# Shaping a minibinder against an Arm DNA-binding domain

The target was an Arm DNA-binding domain-containing protein from Bacteroidota.

Target sequence: MKTQNCTFGVIFYLKKQKTTAEGKAPIYARVTADGKCTEISVKRSVAVSGWDAKKGLAKGSCEETAGLNRFLARFKAKIIAPTKNWYCREVR

Starting binder sequence: ESEEEAEIRAELAPAAIAILALNPRIKSIEIDVEPVPGGPRITVRATAPDGTGEGSANVPGEPPSPRTRRRLRRALRRLLRRLLQ

The predicted pose of the binder on its target:
Amino acid sequence: MKTQNCTFGVIFYLKKQKTTAEGKAPIYARVTADGKCTEISVKRSVAVSGWDAKKGLAKGSCEETAGLNRFLARFKAKIIAPTKNWYCREVR
Amino acid sequence: ESEEEAEIRAELAPAAIAILALNPRIKSIEIDVEPVPGGPRITVRATAPDGTGEGSANVPGEPPSPRTRRRLRRALRRLLRRLLQ
Repeated sequence: MKTQNCTFGVIFYLKKQKTTAEGKAPIYARVTADGKCTEISVKRSVAVSGWDAKKGLAKGSCEETAGLNRFLARFKAKIIAPTKNWYCREVR
Repeated sequence: ESEEEAEIRAELAPAAIAILALNPRIKSIEIDVEPVPGGPRITVRATAPDGTGEGSANVPGEPPSPRTRRRLRRALRRLLRRLLQ
């Protein structure tokens, strides 16, 4: 039970069940730790055809896509920092 | 949505994971925080083998405030405890 070996992951995915008539689906973050998972809305949507499910990012190189991917990266970073505090408490 | 509001949503995920670690019946939790007049509204959907439950609560205060963030975490715990019962 070491902090450097924690089973922790953050991925982004689309909730395709909520796809609108315009073909846009909301982006969610899935946070997993030690076999448990929580999902949290990012409050952003993207066209399903414009999403790279393997990378968990929007496809393409336009300014809108680049901006969204930068936001996703910042969102992920904000999850990681508070989780470090949780894991520190666990190892004490 | 401000960057601060996004930060608050992101911070709830580790708290939810900690609760899941103590409650083996819950398989997953979905959290949403929406800004509404008077303060944020938190919605939690918990999935267990015997079904899915959902609850929500309005938390007074401005989301960036440490007090409001603490109230959101407390509301999350309360909602999850209710859904387990």

All structures and binding outcomes here were computed, and none was checked by experiment.

## The binder's first helix and first strand

When Arg9Ile was introduced, the predicted complex was about as tight as that of the starting design, which remained the baseline. Arginine had hydrogen-bonded to the backbone of target Ser41 and Val42. Isoleucine gave up those bonds but stayed against target Lys43 and reached Ile40, so new packing may have offset the lost polar contacts.

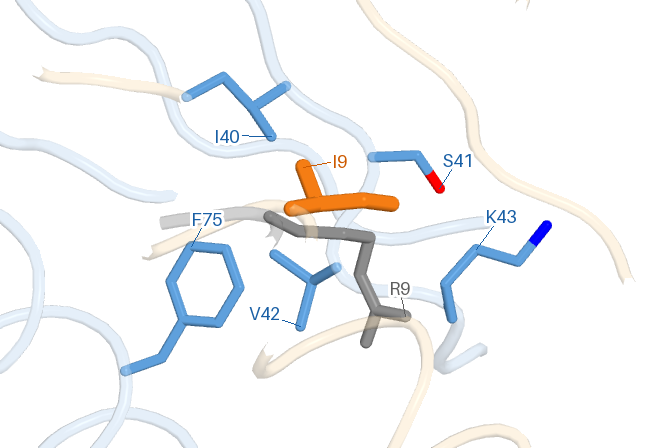
Arg9Ile, with the old side chain gray, the new one orange, and target Ile40, Ser41, Val42, Lys43 and Phe75 blue. These views use one predicted model apiece and draw its polar contacts as dashes; the description keeps to bonds found in a majority of the models.

In comparison to the baseline, the mutant carrying Val33Ile showed a loss of predicted affinity. This strand valine had only grazed target Lys43, yet with isoleucine the binder could not be placed reliably on the target. So faint a contact did not explain the loss.

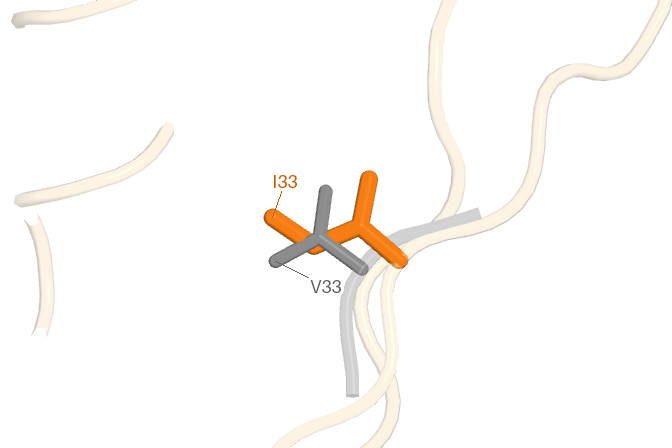
Val33Ile, with no target residue near enough to draw.

With Glu1Ala, the binder was expected to bind much as before, and the replacement was not kept. The terminal glutamate had rested on target Lys43 and formed a salt bridge with Arg44, whereas alanine made no lasting contact. That ion pair apparently contributed little, as is common at mobile chain ends.

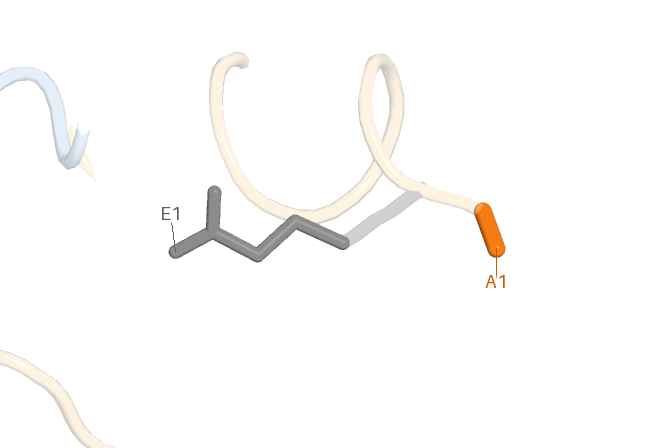
Glu1Ala, with the old binder laid onto the new pose and no target residue near enough to draw.

When Asp32Phe was introduced, the modelled complex was weaker. The strand aspartate had formed a salt bridge with target Lys43, and the mutant had no dependable binding arrangement. Either the missing charge or the bulky ring could have been responsible.

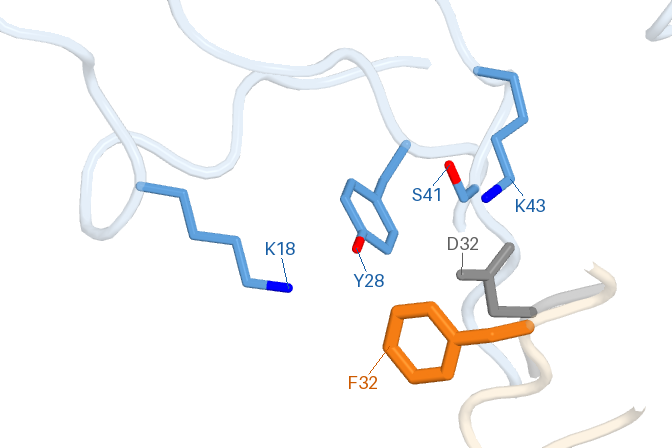
Asp32Phe laid onto the earlier design's pose, with target Lys18, Tyr28, Ser41 and Lys43.

Relative to the baseline, the Ala10Val mutant lost predicted affinity. Alanine had nestled against Phe75, Lys78 and Ile79 on the target's helix, and with valine the binder's position became uncertain. Close helix packing may have left no room for a branched side chain, and valine also favors helices less than alanine does.

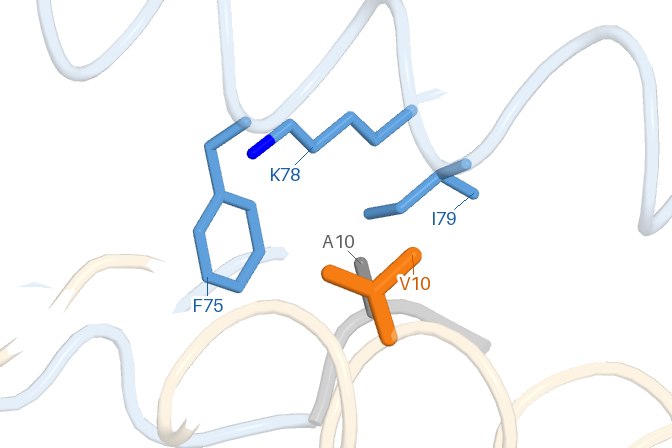
Ala10Val beside target Phe75, Lys78 and Ile79.

Carrying Ala6Leu, the binder was predicted to engage the target about as readily as before, so alanine stayed. Leucine preserved the contacts with target Phe71 and Phe75 and extended to Arg74 and Lys78. This site, a helical turn from binder Ala10, seemed to have room for a larger side chain without rewarding it.

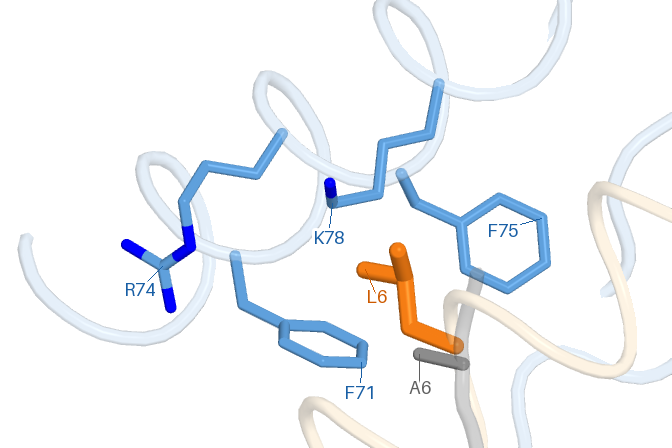
Ala6Leu beside target Phe71, Arg74, Phe75 and Lys78.

Introducing Leu20Arg weakened the predicted complex. Leucine, near the end of the binder's helix, had lain against target Lys36 and Cys37, and no convincing placement emerged for the mutant. A positive charge beside that lysine was probably a poor substitute for nonpolar packing.

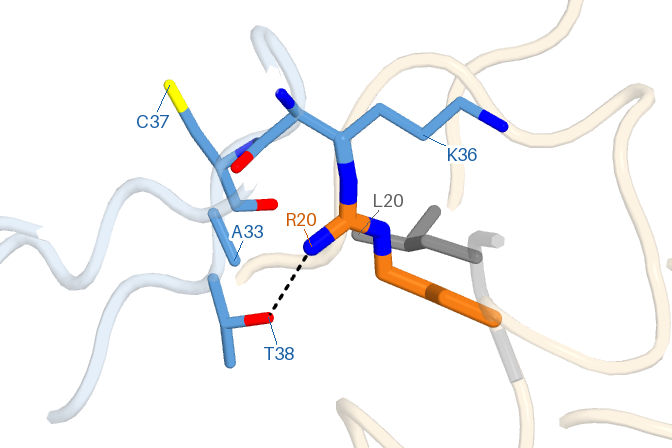
Leu20Arg beside target Ala33, Lys36, Cys37 and Thr38.

Compared with the baseline, the Glu11Ile mutant showed a drop in computed affinity. Glutamate had made no persistent contact with the target, yet isoleucine left the binding geometry unresolved. The contacts offered no explanation, although an effect on the binder's own helix was possible.

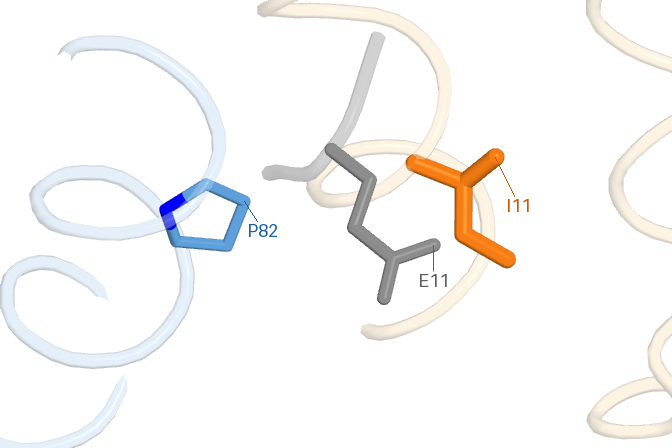
Glu11Ile near target Pro82.

## Acidic residues on the binder's strand

With Asp32Lys, the binder was expected to bind less readily. The replacement put a positive charge where aspartate had paired with target Lys43, and the mutant could not be docked with any certainty. Since phenylalanine had also fared worse, the simplest inference was that this position preferred a small, acidic side chain.

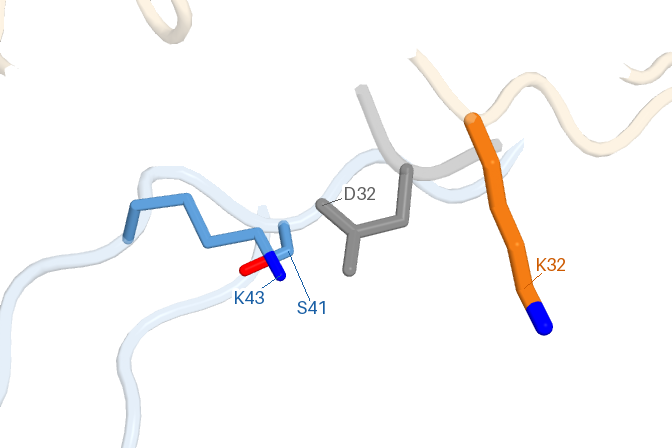
Asp32Lys beside target Ser41 and Lys43.

When Glu30Asn was introduced, the computed complex was weaker. Glutamate had formed salt bridges with target Lys15 and Lys18 and had both touched and hydrogen-bonded to Tyr28. Asparagine gave no well-defined complex, even though it removed a like charge near target Glu39. The charge and reach of glutamate seemed to outweigh that repulsion.

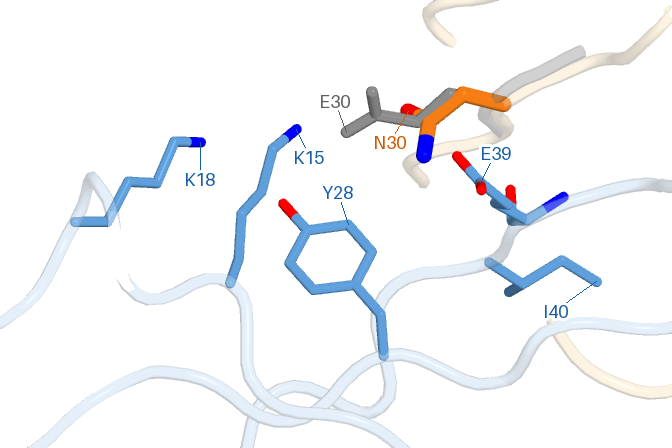
Glu30Asn beside target Lys15, Lys18, Tyr28, Glu39 and Ile40.

Against the baseline, the mutant carrying Glu30Pro lost predicted affinity, and its placement was unreliable. Like asparagine, proline could not pair with target Lys15 and Lys18. Its constrained backbone, which lacks an amide hydrogen, may also have distorted the strand where binder Ile29 and Ile31 bonded to the backbone of target Glu39.

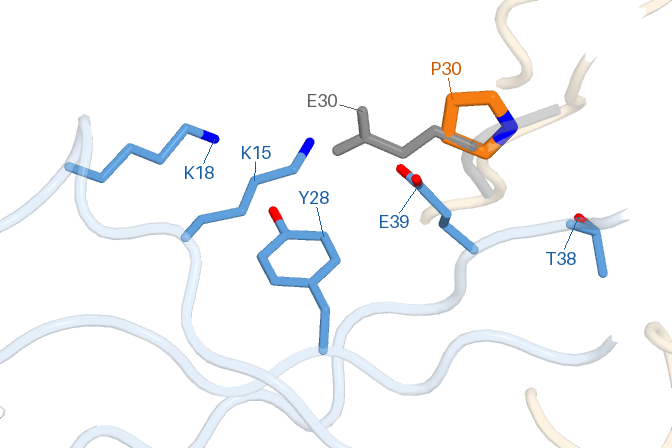
Glu30Pro beside target Lys15, Lys18, Tyr28, Thr38 and Glu39.

## The binder's loop and the target's strand edge

Bearing Ile26Leu, the binder was predicted to bind much as before, leaving the starting design as the baseline. Both side chains merely brushed target Lys36. Small gains and losses appeared elsewhere, but the interface seemed indifferent to which isomer occupied this loop position.

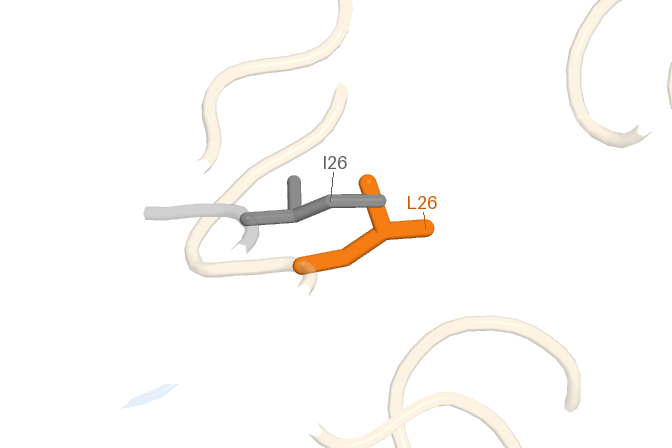
Ile26Leu, with no target residue near enough to draw.

When Asn23Ser was introduced, the predicted complex was tighter, and this mutant became the baseline. Asparagine had scarcely reached target Lys36, whereas serine engaged it in a backbone hydrogen bond. Nearby, binder Lys27 gained a main-chain hydrogen bond with target Cys37, and binder Ser28 settled against the same cysteine. The smaller residue may have let the loop sit closer and extended the strand pairing, outweighing the contacts that binder Glu3 and Ala10 lost with target Lys78.

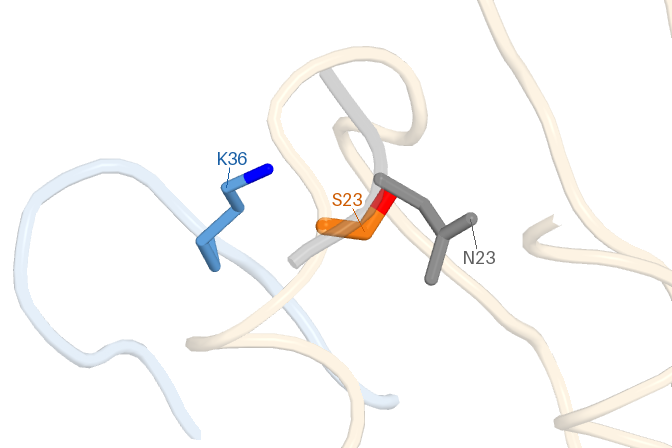
Asn23Ser beside target Lys36.

In comparison to this new baseline, the mutant adding Ile17Met gained predicted affinity and was carried forward. Isoleucine had reached from the binder's helix to target Ala33, Cys37 and Thr38. Methionine held those contacts and also met Val31, while binder Leu20 gained a backbone hydrogen bond to target Lys36. A longer, flexible, unbranched side chain probably fitted this largely nonpolar face of the target's sheet more closely.

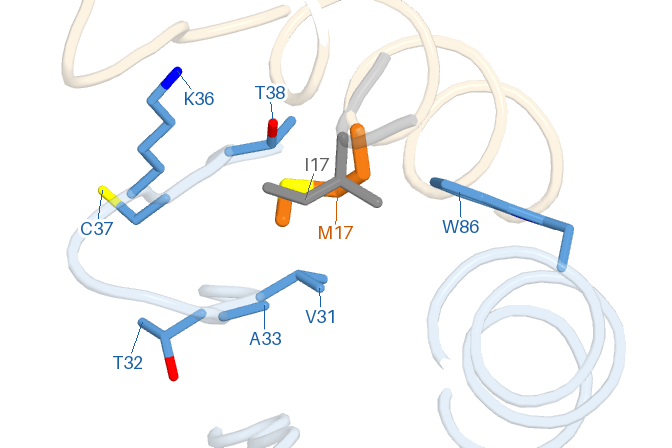
Ile17Met among target Val31, Thr32, Ala33, Lys36, Cys37, Thr38 and Trp86.

With Lys27Arg, the binder was expected to bind about as well as before, and lysine was retained. Both residues paired through the main chain with target Cys37, and arginine added a hydrogen bond to the backbone of target Gly35. The shared pairing appeared to matter more than the choice of basic side chain.

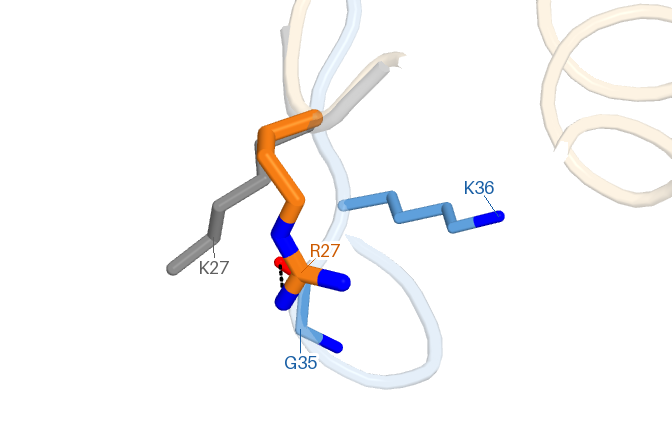
Lys27Arg beside target Gly35 and Lys36.

## The target's helix around Trp86

Introducing Pro14Ile tightened the modelled complex, and the replacement joined Asn23Ser and Ile17Met in the baseline. Proline had touched target Ile79, Pro82 and Thr83, and isoleucine extended that patch to Trp86. Along the helix, binder Ala6 and Arg9 took over contact with target Phe75 from binder Ala10, and binder Glu3 recovered its salt bridge with target Lys78. The gain could have come from greater hydrophobic burial, from restoring a backbone amide hydrogen within the helix, or from both.

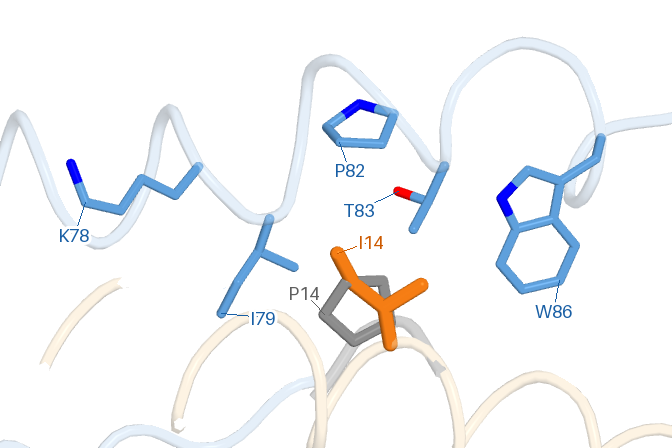
Pro14Ile beside target Lys78, Ile79, Pro82, Thr83 and Trp86.

## Polar contacts at the rim

Relative to the baseline, the Ser28Lys mutant showed essentially no change in predicted affinity and was set aside. Serine had only skimmed target Cys37, while lysine lay along Cys37 and Glu39 and formed a salt bridge with the latter. However, binder Ala18, Ala21 and Glu30 lost their respective contacts with target Trp86, Tyr87 and Lys15, which may have cancelled the local benefit.

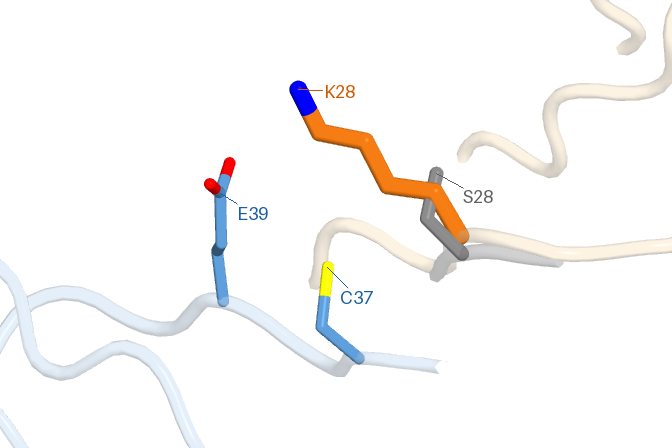
Ser28Lys beside target Cys37 and Glu39.

Carrying Glu1Asp, the binder was predicted to bind much as before, and the baseline stood. Glutamate had leaned on target Lys43 and made a backbone hydrogen bond to Arg44, but the shorter aspartate held no stable contact. As with alanine, the terminal interactions appeared dispensable.

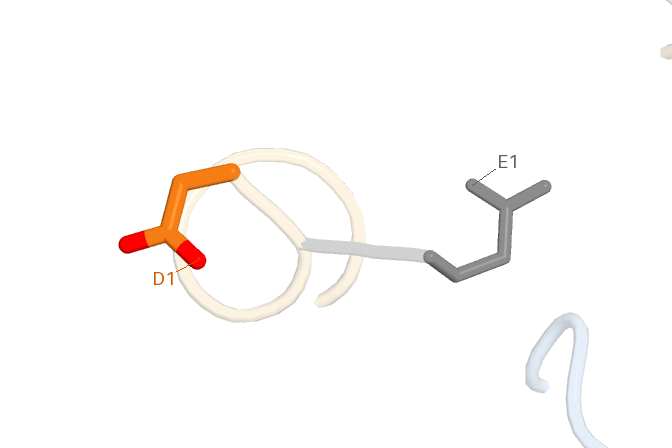
Glu1Asp, with the old binder laid onto the new pose and no target residue near enough to draw.

## The interface as a whole

The best design combined Asn23Ser, Ile17Met and Pro14Ile. Its predicted binding was far better than that of the starting design, and its interface was modelled with confidence.

Final binder sequence: ESEEEAEIRAELAIAAMAILALSPRIKSIEIDVEPVPGGPRITVRATAPDGTGEGSANVPGEPPSPRTRRRLRRALRRLLRRLLQ

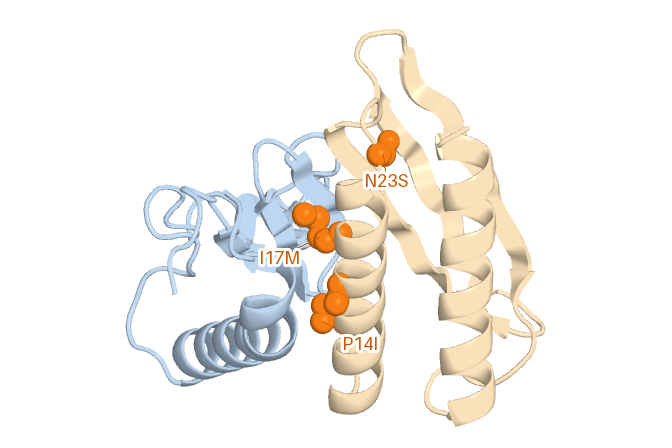
The final complex, with the target pale blue, the binder pale orange and the side chains that differ from the start as orange spheres.

The predictions favored a binder that laid a largely nonpolar helix face across the target's helix and sheet. Isoleucine suited binder position 14, against target Ile79, Pro82, Thr83 and Trp86, and methionine suited position 17, over target Val31, Ala33, Cys37 and Thr38. Binder position 10 did better with small alanine than with valine, and position 20 with leucine than with arginine.

Beside that helix, the models favored serine at binder position 23, bonded to target Lys36, and a strand whose residues 27, 29 and 31 paired with the target backbone along Cys37 and Glu39. Acidic side chains were preferred at binder positions 30 and 32, which in the final complex met target Lys15 and Tyr28, respectively.

The replacements tried at binder positions 1, 6, 9, 26, 27 and 28 made little predicted difference, even when they added contacts. The predictions argued against isoleucine at binder positions 11 and 33, for unclear reasons, and against crowding position 10, placing a positive charge at position 20, or removing the acids at positions 30 and 32.